Interviewer: The target is lactoylglutathione lyase: MRKRMLHTCVRVKDLDKSLAFYKDVLGMNEVRRLDYPDYKFTLVYLALPGDEVELELTYNYDQEEPYDLGNGYGHIAIGVENLEDTHEEFSQSGQDVTELTGLSDGAASYFFIKDPDGYKIEIIQLKD

The starting binder is a nanobody, numbered sequentially along its chain: QVQLQESGGGSVQAGGSLTLSCAASGYTYRLAIMGWFRQAPGKENEGVAAIDSEFGITTYADSVKGRFTISRDNAKDTVYLRMNSLKPEDTAIYYCASSTYYSSDFSGFDYWGQGTQVTVSS

Co-folded model of the target and the binder:
Amino acid sequence: MRKRMLHTCVRVKDLDKSLAFYKDVLGMNEVRRLDYPDYKFTLVYLALPGDEVELELTYNYDQEEPYDLGNGYGHIAIGVENLEDTHEEFSQSGQDVTELTGLSDGAASYFFIKDPDGYKIEIIQLKD
Amino acid sequence: QVQLQESGGGSVQAGGSLTLSCAASGYTYRLAIMGWFRQAPGKENEGVAAIDSEFGITTYADSVKGRFTISRDNAKDTVYLRMNSLKPEDTAIYYCASSTYYSSDFSGFDYWGQGTQVTVSS
């Protein structure tokens, strides 16, 4: 008996801005989309190349206000091949990133980037 | 990558019933819609019925409403078309089709089966 994590879901206020961020900045691909105009929403599923786990973006057509993210959301994490190069790339393109941070040994091991709705994403150095 | 295989076609007298099956295999968990098209001799391919992956919302061509029922068994990646009250006009090759994009019309299908013949005699 197997279990697999399929996706996480976030609600987005502006689908086009979110798609630009996740596709053009984070390199995700749109892998599935469902338009329900009679019910006034669209679901878009994104995944990094080669990954089965997806991010679901829920776009409610009638949402006029920014979503209240609350105080309980943490983040999702994405691993990258070169953390410092990625941080520089994101910074130079004007993305909202935190400083490179390490734990106790002084080496950088992560930073955060925010998507258009303010959802934090942790960027972590992949190991070989 | 996605493969669709139809079964259940055959011959039946007018007023009879048939159930078609379509099994999807390969990289199927991203399919957003599965459905059925048909092509009668000398006619264009037409959408018959479709069902979305998330909520089970069904769409039917007007010519089959009330007579045909589409259903999906997500555990087997299989869709069914139960065809009741069959008419000679339903004679066609029936194709299973699928896509990673759902809308409520019959456009944008990317993956197609080989087809199964349904013949309804008077």
């Amino acid at each position: 008996m197997r279990k697999r994590m399929l996706h996480t879901c976030v609600r987005v206020k502006d689908l086009d801005k979110s798609l630009a961020f996740y596709k053009d900045v984070l390199g995700m691909n749109e892998v599935r989309r469902l338009d329900y105009p009679d019910y006034k929403f669209t679901l878009v599923y994104l995944a990094l190349p080669g990954d089965e786990v997806e991010l679901e973006l829920t776009y409610n057509y009638d949402q006029e206000e920014p979503y209240d993210l609350g105080n309980g959301y943490g983040h999702i994490a994405i691993g990258v091949e070169n953390l410092e190069d990625t941080h520089e790339e994101f910074s130079q393109s004007g993305q909202d990133v935190t400083e490179l941070t390490g734990l106790s040994d002084g080496a950088a091991s992560y930073f955060f980037i925010k998507d258009p709705d303010g959802y934090k994403i942790e960027i972590i150095q992949l190991k070989d | 990558q996605v493969q669709l295989q139809e079964s259940g076609g055959g011959s039946v007298q007018a007023g009879g019933s048939l159930t078609l099956s379509c099994a999807a295999s390969g990289y199927t968990y991203r399919l957003a819609i599965m459905g059925w098209f048909r092509q009668a001799p000398g006619k264009e391919n037409e959408g018959v019925a479709a069902i979305d992956s998330e909520f089970g919302i069904t769409t039917y061509a007007d010519s089959v409403k009330g007579r045909f029922t589409i259903s999906r068994d997500n555990a087997k990646d299989t869709v069914y078309l139960r065809m009741n009250s069959l008419k000679p006009e339903d004679t066609a090759i029936y194709y299973c089709a699928s896509s990673t994009y759902y809308s409520s019309d019959f456009s944008g299908f990317d993956y197609w089966g080989q087809g199964t013949q349904v013949t309804v005699s008077s």

Where do they meet?

Designer: Mostly along the target's strand from V31 to Y36, with its Y39, F41, D51, E52 and E54 also involved. The binder's CDR3 pairs with that strand backbone to backbone, CDR2 meets the aromatic residues, and CDR1 faces the acidic ones. Nothing here is made or measured: every structure and outcome is computed.

Interviewer: The first round combines S53N and T100V. In CDR2, S53 grazes target R32 and L34; in CDR3, T100 shares a backbone hydrogen bond with target R33. Does the variant at least match the start?

Designer: No, it is predicted to fall far short, with no reliable pose. Valine keeps the backbone groups, so the missing hydroxyl or the bulkier asparagine could be responsible. The start remains the working design.

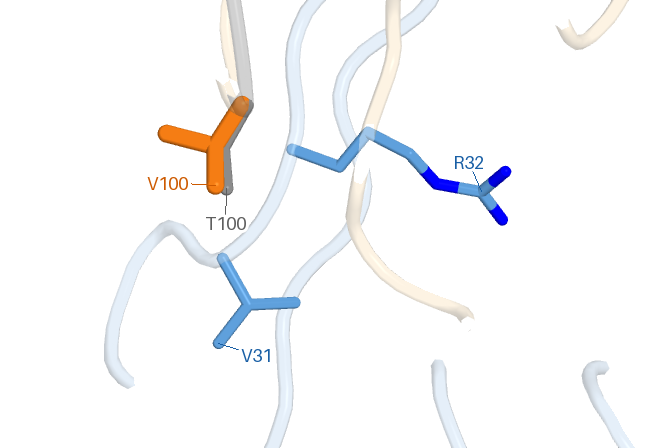
T100V overlaid on the earlier pose near target V31 and R32, with the old side chain gray, the new one orange and the target blue. The close-ups each come from a single predicted structure, whose polar contacts are dashed; the text follows the consensus of the predictions, so the two can differ.

Interviewer: Next come Y29F, R30S and Y101F. Y29 rests against target E52 and E54. R30 touches target V31, salt-bridges to its E54 and hydrogen-bonds to its D51 and E52 backbone. Y101 lies on target R33 and D35, hydrogen-bonding to the latter. Would this improve the design?

Designer: No, it is a large predicted setback, without a dependable pose. Removing a positive charge and two phenolic hydroxyls plausibly suits this acidic surface poorly, though no single swap can be blamed.

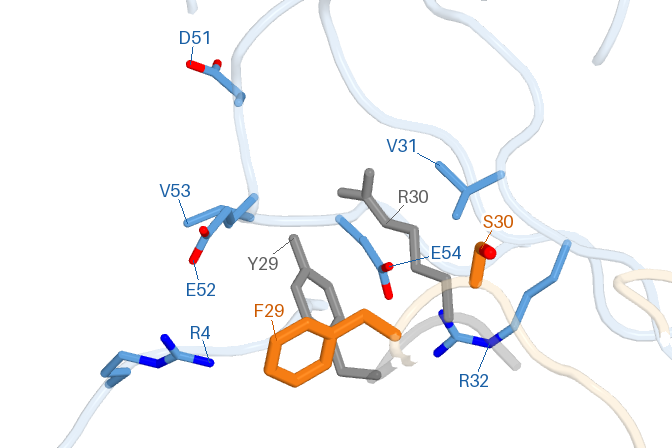
Y29F and R30S near target V31, R32, D51, E52 and E54.

Interviewer: Y27R changes a CDR1 tyrosine that only brushes target E52. Worth it?

Designer: Not for binding; no change is expected. The arginine just skims target D51, apparently too loosely for its charge to matter. Y27 stays.

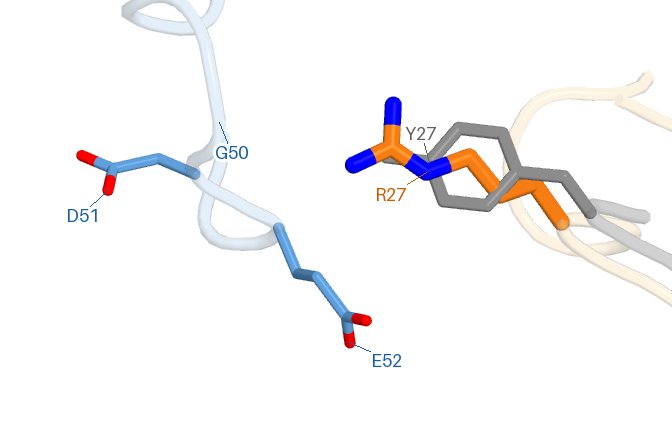
Y27R beside target G50, D51 and E52.

Interviewer: L31I changes a CDR1 leucine in faint contact with target R32. The consequence?

Designer: Decline, and the predicted drop is steep. No convincing pose emerges. Isoleucine branches closer to the backbone, which might disturb the loop in this setting.

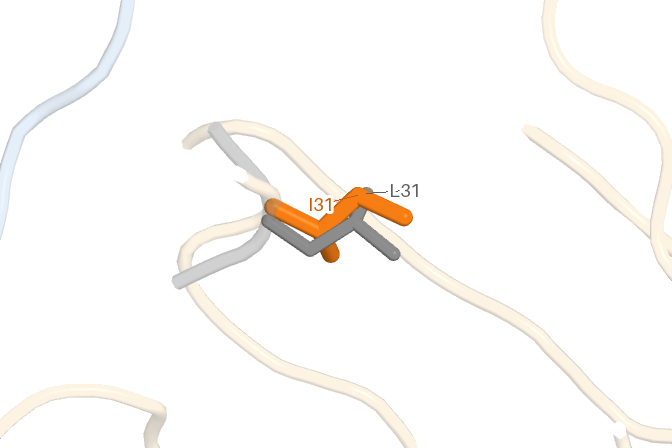
L31I, with no target residue near enough to draw.

Interviewer: D110Q alters a CDR3 residue with no stable target contact. How does it fare?

Designer: About equally, by prediction. Glutamine also stays clear of the target, so the charge here seems unimportant. Binder F55 picks up target L43, but the swap isn't kept.

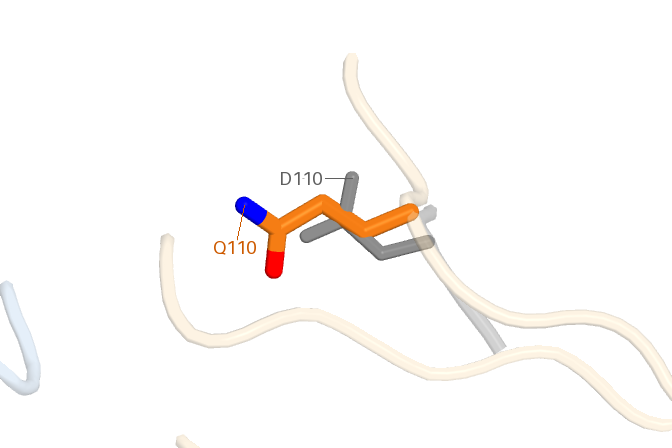
D110Q, with no target residue in drawing range.

Interviewer: D52G removes a CDR2 side chain that leans on target Y36 and hydrogen-bonds to it. Does that clear the bar?

Designer: No, it misses widely in the prediction, and the pose is uncertain. Glycine probably both gives up that bond and loosens the loop.

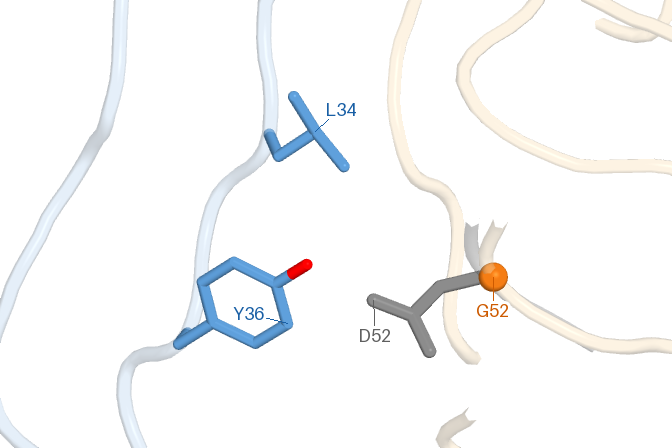
D52G overlaid on the earlier pose, with target L34 and Y36.

Interviewer: Now T100I with Y102D. T100 pairs with target R33's backbone. Y102 pairs with the backbone of target R33 and D35 and covers its L34 and Y36. Would switching help?

Designer: No, the model shows a major setback and no trustworthy pose. Aspartate removes the ring and brings a negative charge near target D35, a plausible cause, but T100I may contribute too.

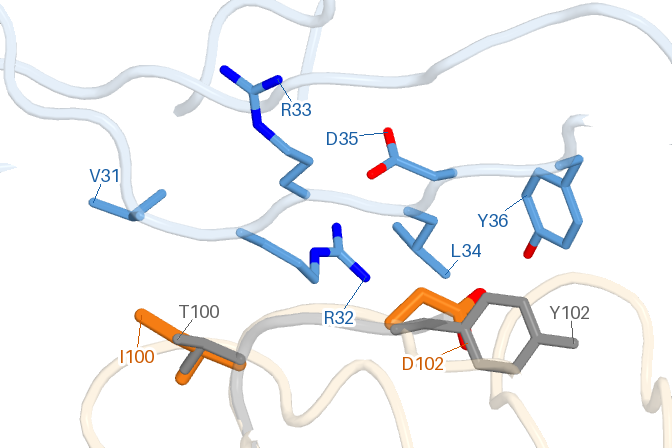
T100I and Y102D overlaid on the earlier pose along target V31 to Y36.

Interviewer: What about Y27R, Y29S and S53T? Y27 brushes target E52, Y29 rests on its E52 and E54, and S53 grazes its R32 and L34. Worth making?

Designer: Probably, yes. A gain is predicted, and this becomes the working design. R27 salt-bridges to target E52, S29 skims target R32, and both T53 and the L31 backbone hydrogen-bond to that arginine. Binder Y102 adds contact with target D35, while binder E54 leaves target L34. Y27R alone changed little, so perhaps shrinking residue 29 lets the arginine reach its partner, though S53T could matter as well.

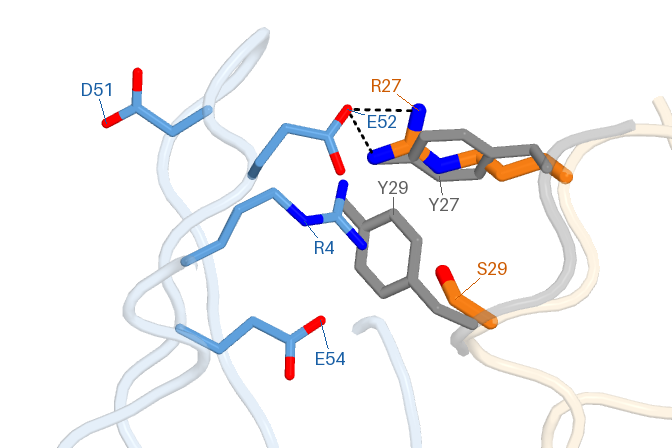
Y27R and Y29S near target R4, D51, E52 and E54.

Interviewer: This round pairs L31I with S103T. L31 now has that backbone bond to target R32, and S103, in CDR3, has no lasting contact. One word?

Designer: Decline, a large one as modelled, with no settled pose. That resembles L31I alone, although S103T is not ruled out.

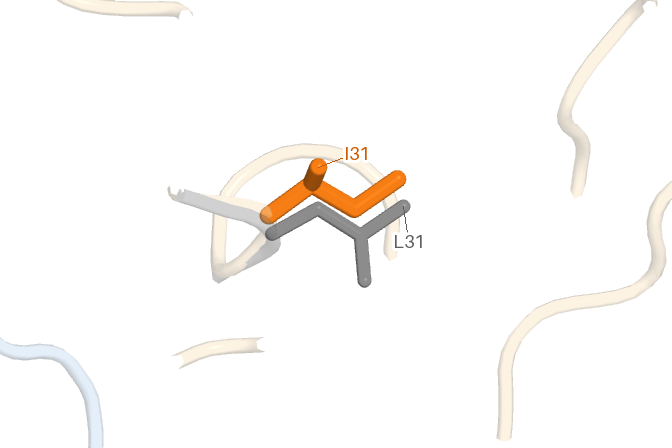
L31I, shown without target residues because none is close enough.

Interviewer: Then R27Y and S29F. R27 holds the salt bridge to target E52, and S29 lightly touches target R32. How does the pair compare?

Designer: It fares far worse in the prediction, and cannot be placed confidently. The charge pairing is removed and two rings may crowd the loop. Yet the start has tyrosines at both positions, so bulk alone is an incomplete explanation.

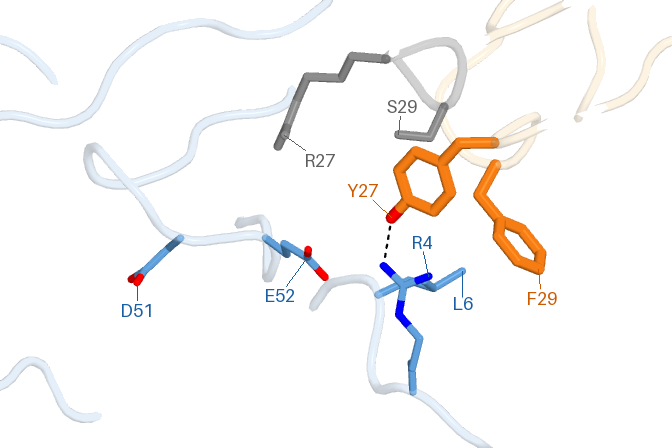
R27Y and S29F near target R4, L6, D51 and E52.

Interviewer: Consider L31I with I33V. L31 bonds through its backbone to target R32; I33, also in CDR1, makes no regular target contact. Is this at least as good as the working design?

Designer: Yes, it is predicted to surpass it, and both swaps carry forward. I31 only grazes target R32, and V33 stays off the target. Binder R30 gains a bond to target E52's backbone and binder A32 settles against target R32, while the T53 hydrogen bond and Y102's side contact with target D35 disappear. The smaller valine may make room for isoleucine within the binder, but I33V never appears alone.

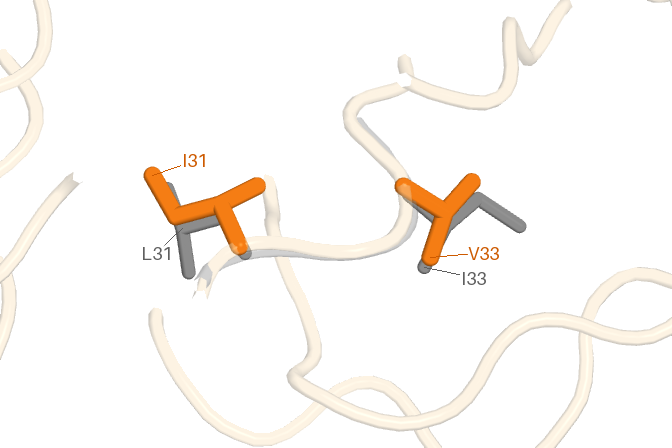
L31I and I33V, with no target residue close enough to show.

Interviewer: S104G changes a CDR3 serine with no consistent target contact. Would adopting it improve things?

Designer: Yes, an improvement is predicted, and it joins the working design. Glycine makes no steady contact either, so contacts don't explain this. It may let the loop bend more comfortably.

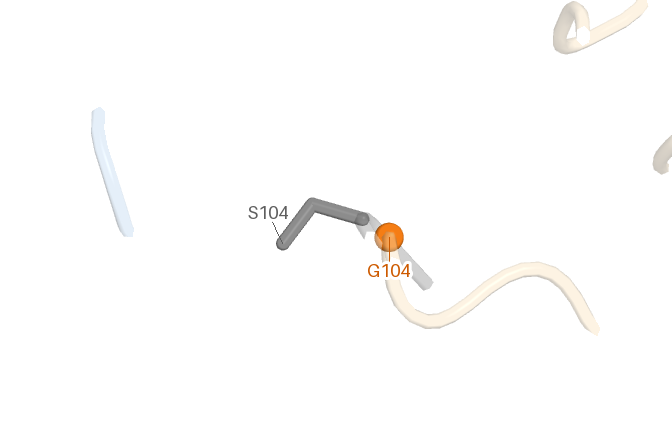
S104G, with no target residue near enough to appear.

Interviewer: Now A32T and Y101P. Binder A32 sits against target R32 and L34; Y101 lies on target R33 and D35 and hydrogen-bonds to D35. Worth it?

Designer: Probably not; binding is predicted to fall sharply. T32 keeps alanine's contacts, but P101 hardly reaches target R33 and loses D35. Binder S103 bonds to target D35 and F55 touches target L43, without making up the loss. Proline is the likelier cause, since it lacks the ring and hydroxyl and suits strands poorly, but it isn't isolated.

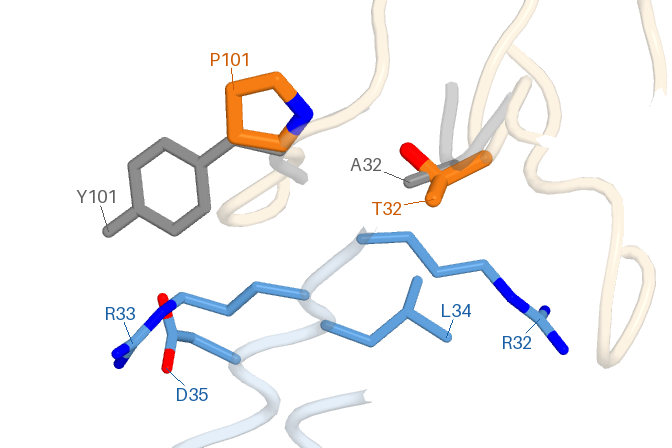
A32T and Y101P beside target R32, R33, L34 and D35.

Interviewer: F55G removes a CDR2 ring nestled against target Y36 and F41. In a word?

Designer: Decline, as computed. G55 makes a backbone hydrogen bond to target Y36, and binder D52 gains contact with target L34. These apparently cannot replace the aromatic packing, so F55 stays.

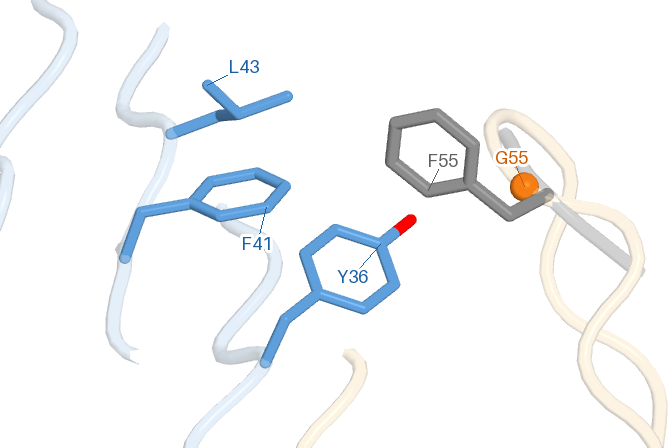
F55G near target Y36, F41 and L43.

Interviewer: Y102N changes the tyrosine that pairs with the backbone of target R33 and D35 and covers its L34 and Y36. How does it do?

Designer: It is predicted to fare worse. Asparagine keeps the backbone bonds and the contact with target L34, but loses target Y36. That suggests the ring adds something beyond strand pairing, and Y102 stays.

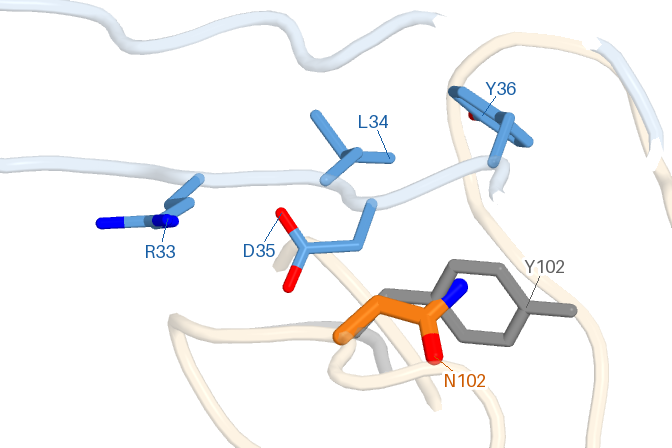
Y102N along target R33, L34, D35 and Y36.

Interviewer: R27H changes an arginine that by now only skims target D51 and E52. Does it meet the bar?

Designer: Yes, it is predicted to match the working design, which keeps R27. Histidine just brushes target E52. With the salt bridge already gone, there seems little to lose.

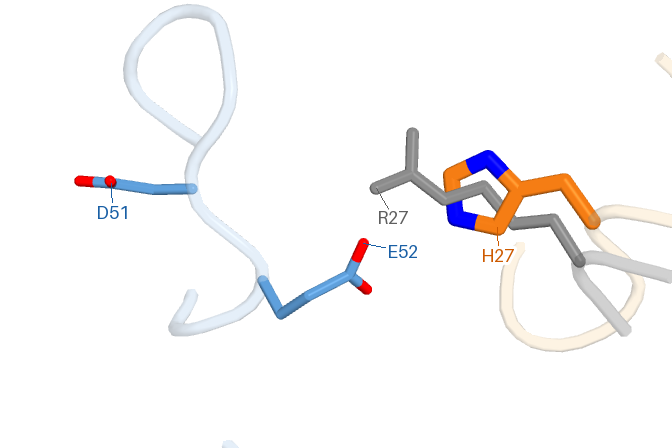
R27H beside target D51 and E52.

Interviewer: Which design comes out best overall?

Designer: The one carrying Y27R, Y29S, L31I, I33V, S53T and S104G. It is predicted to bind far better than the start, with moderate confidence in the interface: QVQLQESGGGSVQAGGSLTLSCAASGRTSRIAVMGWFRQAPGKENEGVAAIDTEFGITTYADSVKGRFTISRDNAKDTVYLRMNSLKPEDTAIYYCASSTYYSGDFSGFDYWGQGTQVTVSS

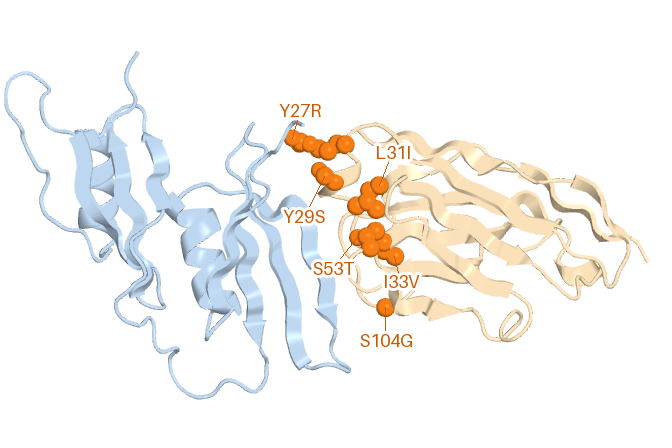
The whole final complex, with the target pale blue, the binder pale orange and side chains that differ from the start as orange spheres.

Interviewer: So what does this target want from a binder?

Designer: The predictions favor binder residues 100 to 102 pairing with the backbone of target R33 and D35, with tyrosine at 101 bonding to D35 and an aromatic ring at 102 covering target L34 and Y36. Around target Y36, Y39 and F41, they favor an aromatic at 55, hydrophobic I57 and hydrogen-bonding D52. The modelled charges are complementary: binder R30 meets target E54, and binder E54 meets target R32, against which the small A32 also rests.

Single swaps support D52, F55 and Y102 directly. The case for R30, A32, T100 and Y101 comes from contacts and combined swaps, and for binder E54 and I57 from contacts alone. The predictions argue against stripping these rings and polar groups, or introducing I31 without V33. The modelled gains come from changes around that core, including smaller side chains at 29, 33 and 104.